# A minibinder for NADH dehydrogenase [ubiquinone] 1 alpha subcomplex subunit 2

Target sequence: MASVARRFPQHLKELRIHLCQRSPASEGARDWVKTQYVDIKKANPRFPILIRECSGVQPKVYARYEFGQEASADMTGFTTKQVSETIQSLVAQQPK

Starting binder: GLVNEKAVAKLLERVREQYPDATPLSSEVVEDDSESLVVHVKVGGRDLRYRLFRAKSSDPSLVYFVVVNYTEGYEDFDVQVN

Predicted complex (target, then binder):
């Protein structure tokens, strides 16, 4: 089965990831950026994946879909694997 | 180091592309560790802060820098490791 993480569906328009530069709660999100972001961008070279850092913020991922629909998921305290699974879940989600 | 100098140079190229007529342009590395660089850039009257996470890929000849906490949009770039 072709991985959704390798090629994103056209109805998904943008991912935004918020994380804290210091917090242990964001360690998995930071590690995801360091270890998994590049290969995903290579598979989806024109797809916006925006990484935002805010001091004290809980790590969270937001997905924007066609027709202005959005979803988000908290990633506080997640491991890298849990972050990856959360992002893949949003990528696979159908807009409502 | 040389990788860091290349990364800053590439960042400044992207900043010049965004603000082609703005002068002066200067930069200062304000944080440097194994995970990231933080670069303050002054371009025209703007003060910009970029965090560049070092990121791995399957190509060992390249080090990628993923732009975090940017004011103007550059998502990532790569630097050749020589």
């Amino acid at each position: 089965m072709a991985s959704v993480a390798r090629r994103f569906p056209q109805h998904l328009k943008e991912l935004r990831i918020h994380l804290c530069q210091r917090s242990p709660a964001s360690e998995g999100a930071r590690d995801w950026v360091k270890t998994q972001y590049v290969d995903i961008k290579k598979a989806n070279p024109r797809f916006p994946i925006l990484i935002r850092e805010c001091s004290g913020v809980q790590p969270k991922v937001y997905a924007r879909y066609e027709f202005g629909q959005e979803a988000s998921a908290d990633m506080t305290g997640f491991t890298t694997k849990q972050v990856s699974e959360t992002i893949q879940s949003l990528v696979a989600q159908q807009p409502k | 180091g040389l990788v860091n100098e290349k990364a800053v140079a590439k960042l400044l190229e992207r900043v010049r592309e965004q603000y082609p007529d703005a002068t002066p342009l200067s930069s200062e590395v304000v944080e440097d560790d194994s995970e990231s660089l933080v670069v303050h850039v002054k371009v025209g009257g703007r003060d910009l802060r970029y965090r560049l996470f070092r990121a791995k890929s399957s190509d060992p000849s390249l080090v990628y820098f993923v732009v975090v906490n940017y004011t103007e949009g550059y998502e990532d770039f790569d630097v050749q490791v020589n």

All structures and binding effects here are computed predictions, not experimental measurements.

## The helix contacts and the strand edge

The first mutant combines binder substitutions K56→F and S57→Y. Predicted effect on affinity: strongly detrimental. In the starting binder, this loop meets a target helix, with K56 hydrogen bonding backbone to backbone with target K34 and S57 resting against target V38. The mutant cannot be placed reliably on the target, perhaps because the aromatic rings crowd this close approach.

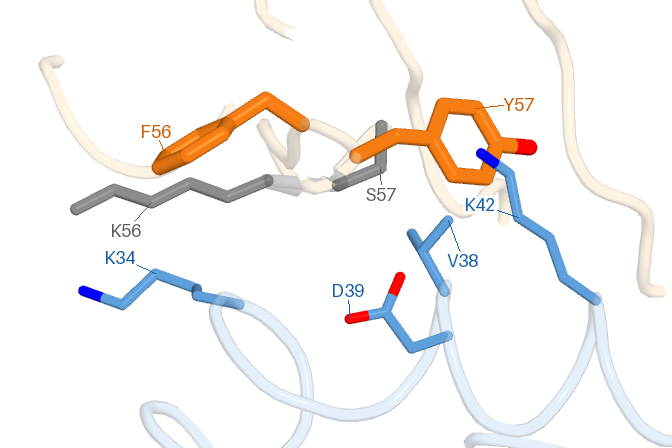
K56→F and S57→Y laid onto the earlier pose near target K34 and V38, with old side chains gray, new ones orange and target residues blue. Each close-up shows one of several predicted models, with close polar atoms joined by dashes; a bond that most other predictions lack is treated as absent in the text.

The V68→L, D76→S mutant's predicted affinity for the target increases greatly. On the binder's fourth strand, V68 touches target I51, R52 and E53, whereas L68 concentrates on I51. In the following loop, S76 retains contact with target Y37, adds packing against I51 and pairs with the backbone of I49. Binder F77 and D78 also gain contacts with target Y37 and V38, respectively. A larger aliphatic group and the removal of a charge plausibly suit this hydrophobic patch, though their contributions cannot be separated. This mutant becomes the parent sequence, the base for further substitutions.

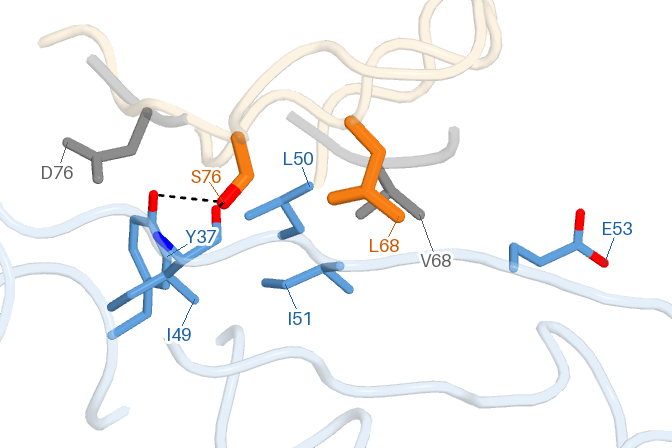
V68→L and D76→S near target Y37, I49 and I51, with the old binder laid onto the new pose.

In this binder, S76→Y sharply reduces modelled binding. The ring reaches target V33 as well as Y37 and I51, but the backbone pairing with target I49 disappears and binder L68 loses its hold on I51. The bulk seems to disturb the fit at the strand edge, and S76 stays.

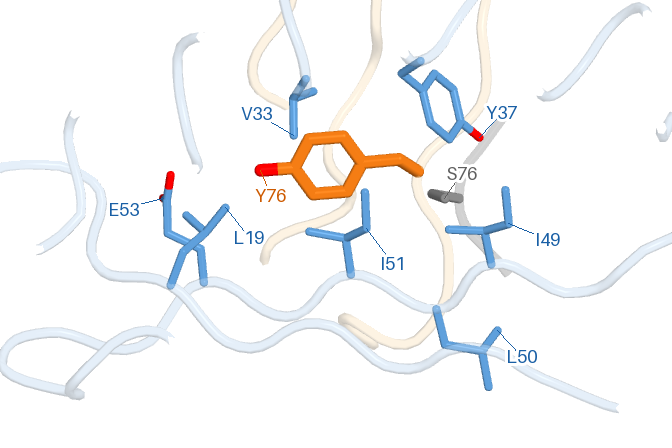
S76→Y among target V33, Y37, I49 and I51.

V66→E with E72→L likely gives a far poorer binder than the parent sequence, and the model finds no dependable bound arrangement. Binder V66, on the fourth strand, lies against target V33 and Y37, while loop residue E72 only grazes target R52. Burying a carboxylate at position 66 is the more plausible cause, though it is not tested alone.

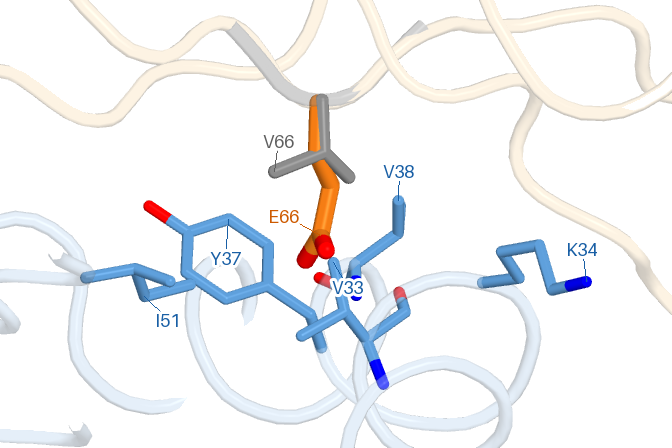
V66→E laid onto the earlier pose near target V33, Y37 and I51.

## Aromatic residues around the central patch

Per the model, binding after F53→Y moves upward relative to the parent sequence. On the binder's third strand, F53 contacts target V33 and K34, and tyrosine extends this to R30. The backbones of binder N69 and Y74 also gain hydrogen bonds to target R52. A ring with a polar tip may suit this boundary between hydrophobic and charged surface. Y53 is carried forward.

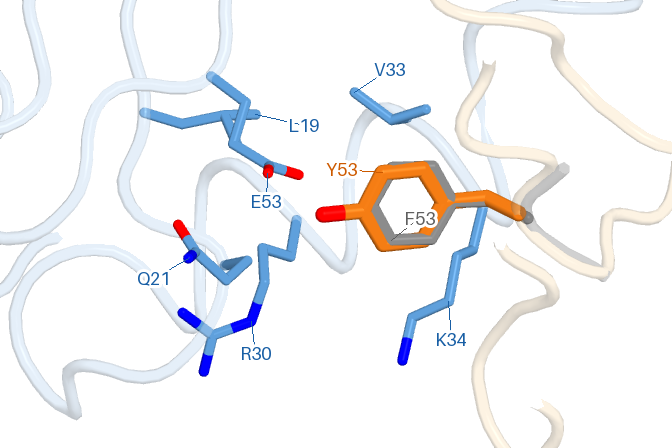
F53→Y beside target R30, V33 and K34.

The computed affinity conferred by Y64→D with D78→A trails that of the parent sequence. Binder Y64, on the fourth strand, covers target V38 and K42 and hydrogen bonds to the lysine, but aspartate retains only V38. On the fifth strand, A78 scarcely reaches target Y37 and V38, where D78 sits closely. Both shorter side chains cover less of the helix, so either may contribute.

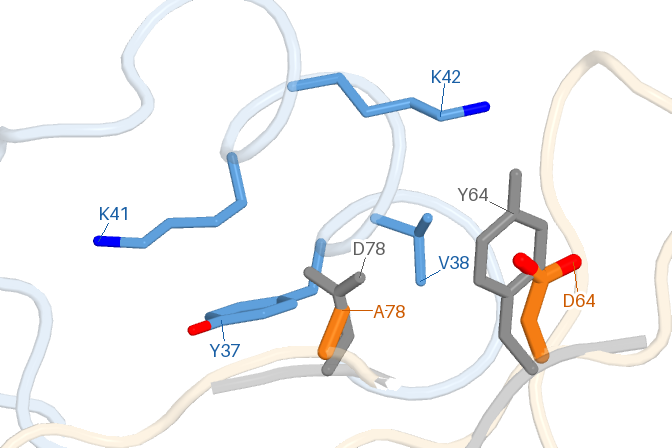
Y64→D and D78→A facing target Y37, V38 and K42.

Effect on affinity of Y74→G: essentially none expected. This binder loop position gives up its backbone hydrogen bond to target R52 and merely brushes L50. Binder N69 also loses its bond to R52, and binder E75 its salt bridge to target K41. These contacts appear dispensable, but the parent sequence keeps Y74.

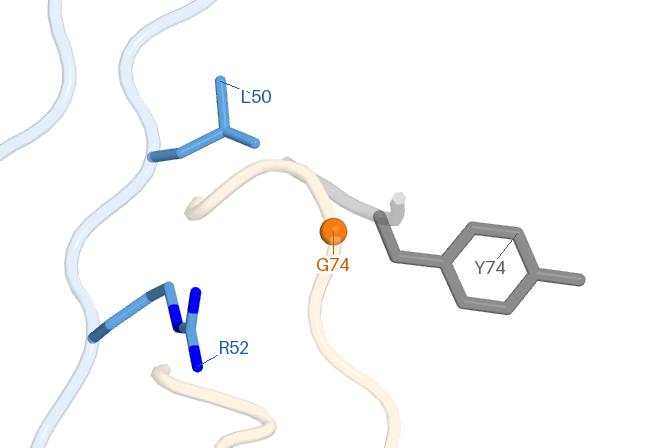
Y74→G near target L50 and R52.

## The turn against the target helix

The K56→W mutant's predicted affinity decreases steeply. Binder K56 bonds to the backbone of target K34 and leans on T35. Tryptophan instead meets target L50 in a shifted pose, and binder E35 loses target R30 and K34. The large ring may favor another hydrophobic site at the expense of the original fit.

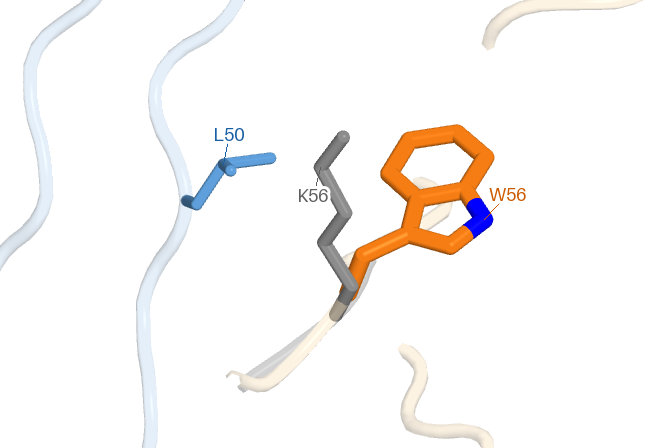
K56→W near target L50, with the old binder laid onto the new pose.

At the end of the binder's third strand, A55→W greatly reduces modelled binding. The alanine methyl group sits against target K34, while the mutant yields no trustworthy complex. There is probably too little room for an indole.

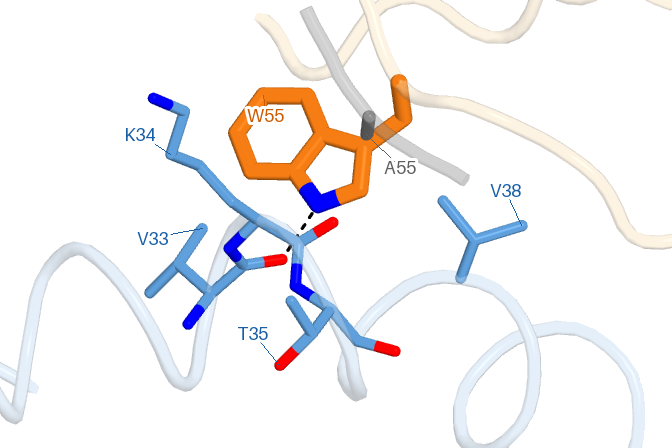
A55→W with target V33, K34, T35 and V38.

S57→Y alone is predicted to make a far poorer binder than the parent sequence. Serine touches target V38, whereas tyrosine spreads over K34, T35, Q36 and V38 and hydrogen bonds to the helix backbone. Elsewhere, binder R49 loses its salt bridge to target E53, and the bonds to target R52 break. Accommodating the ring may unsettle the wider interface despite the local gains.

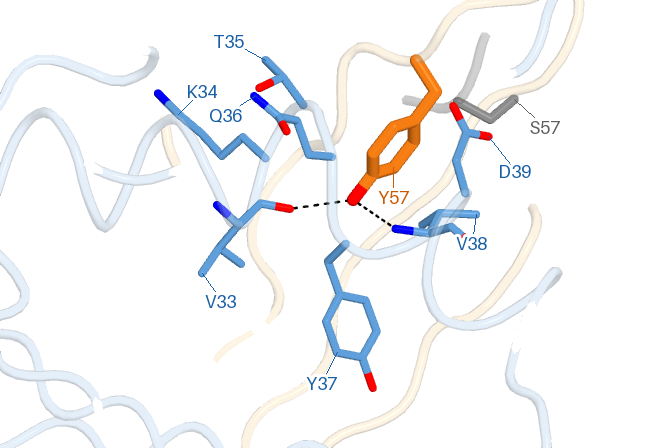
S57→Y along target V33, K34, T35, Q36 and V38.

Per the model, binding after A55→V moves far downward. Valine still contacts target K34, as alanine does, but binder Y53 leaves target R30 and bonds to E53, while binder R51 loses target Q21. Even a modest branched side chain seems too large here, and the parent sequence is unchanged.

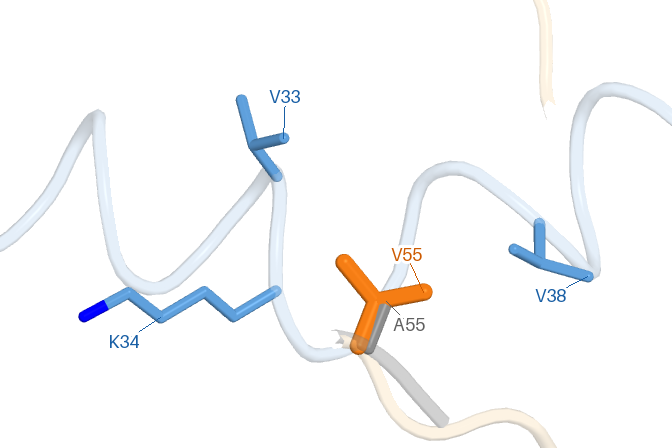
A55→V against target V33, K34 and V38.

## The loop along the target strand, and the helix face

The expected affinity conferred by Y70→S with S76→P roughly equals that of the parent sequence. In this binder loop, S70 preserves tyrosine's hydrogen bond to target E53 without its packing. P76 still lies against target Y37 and I51 but, lacking an amide hydrogen, forfeits serine's backbone pairing with I49. Compactness may matter more than that bond, although the substitutions could offset each other. Neither is kept.

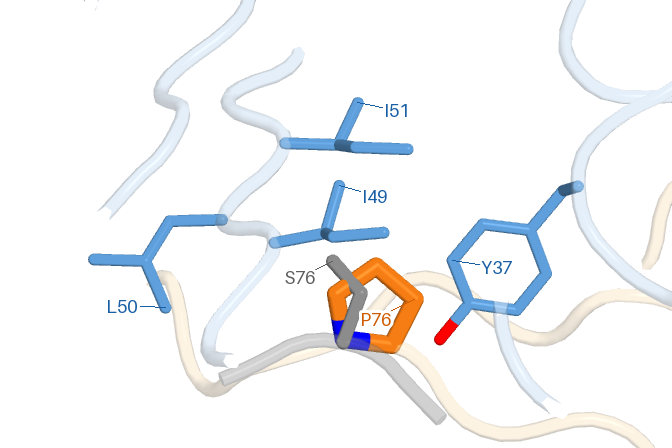
S76→P beside target Y37, I49 and I51.

Predicted effect on affinity of Y70→V: beneficial. Valine stays against target E53 without tyrosine's hydrogen bond. The salt bridge from binder R49 to E53 and the backbone bonds to target R52 also vanish, so the contacts do not explain the gain. They do caution against blaming those same losses for other mutants' setbacks. V70 joins the parent sequence.

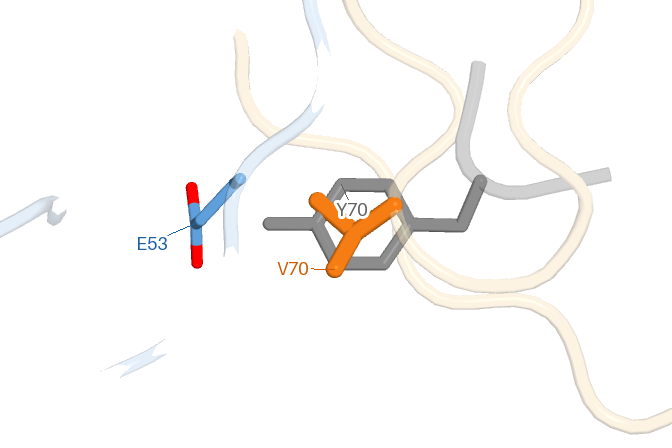
Y70→V next to target E53.

The E75→V mutant's computed affinity is about maintained. Binder loop residue E75 rests on target P48, whereas valine only skims I51, and neighboring Y74 picks up target R16 and H18. The exchange brings no clear advantage, so E75 remains.

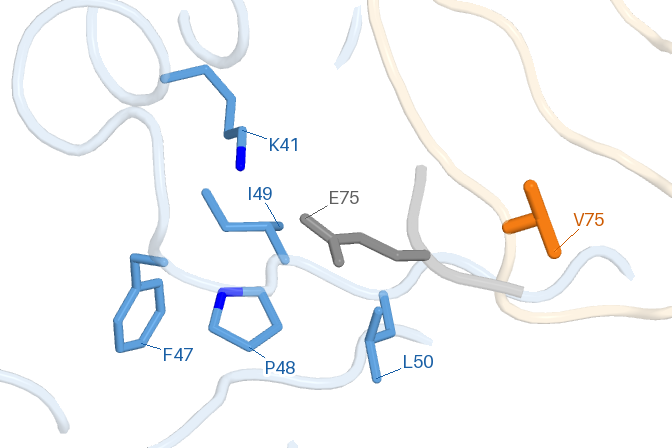
E75→V near target K41, F47 and P48.

In this binder, A55→Q with D78→N markedly reduces predicted binding. Glutamine trades alanine's packing against target K34 for T35 and V38 and hydrogen bonds to the helix backbone, while binder S57 loses V38. N78 keeps target V38 but drops Y37. Crowding at position 55 would agree with the valine and tryptophan mutants, though N78 may share the blame.

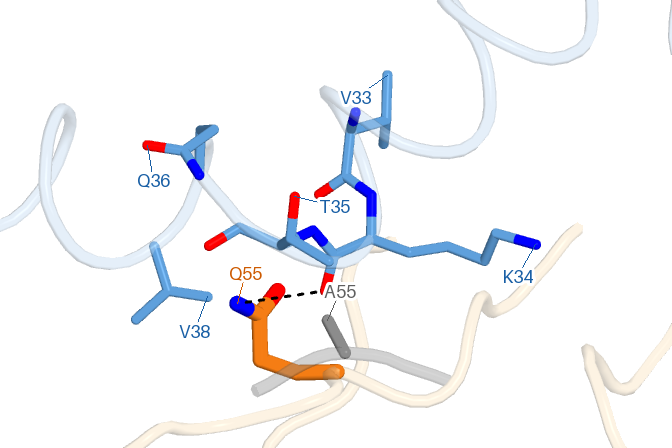
A55→Q beside target K34, T35 and V38.

E75→S is predicted to be on par with the parent sequence. Serine gives up the contact with target P48 and finds no lasting replacement. Together with the valine mutant, this suggests that binder position 75 contributes little. The substitution is not retained.

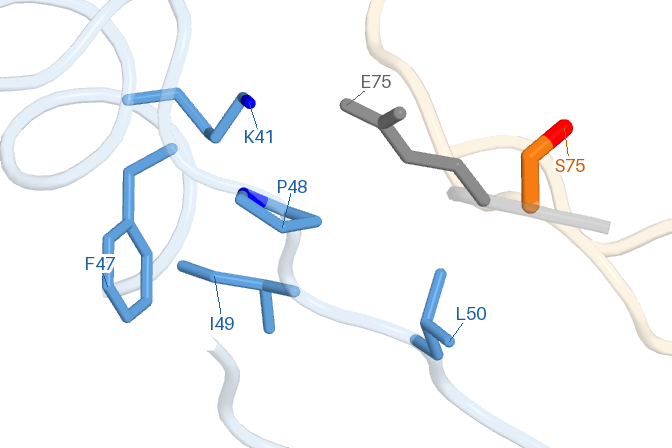
E75→S near target K41, F47 and P48.

## The interface as a whole

The best design carries F53→Y, V68→L, Y70→V and D76→S, and is predicted to bind far better than the start, with a confidently modelled interface.

Its sequence: GLVNEKAVAKLLERVREQYPDATPLSSEVVEDDSESLVVHVKVGGRDLRYRLYRAKSSDPSLVYFVVLNVTEGYESFDVQVN

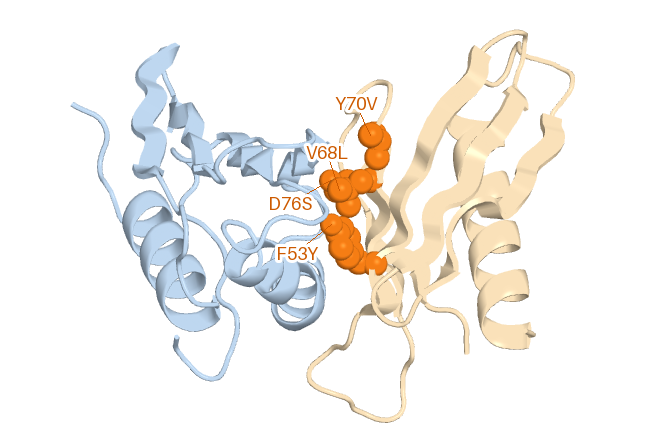
The whole final complex, with the target pale blue, the binder pale orange and side chains that differ from the start as orange spheres.

The predictions favor a binder that covers target V33, Y37 and I51 with aliphatic side chains at 66 and 68 and a compact, uncharged residue at 76. Around this patch, they favor tyrosine at 53 against target R30 and K34, valine at 70 against target E53, and keeping the pair Y64 and D78 over target V38. Positions 74 and 75 tolerate the changes tried.

Where the binder turns against the helix, the model prefers alanine at 55, lysine at 56 with its backbone bond to target K34, and a small serine at 57. The changes to avoid are enlargement at 55, aromatic bulk at 56, 57 or 76, and probably a charge at 66, even when the new side chain offers extra local contacts.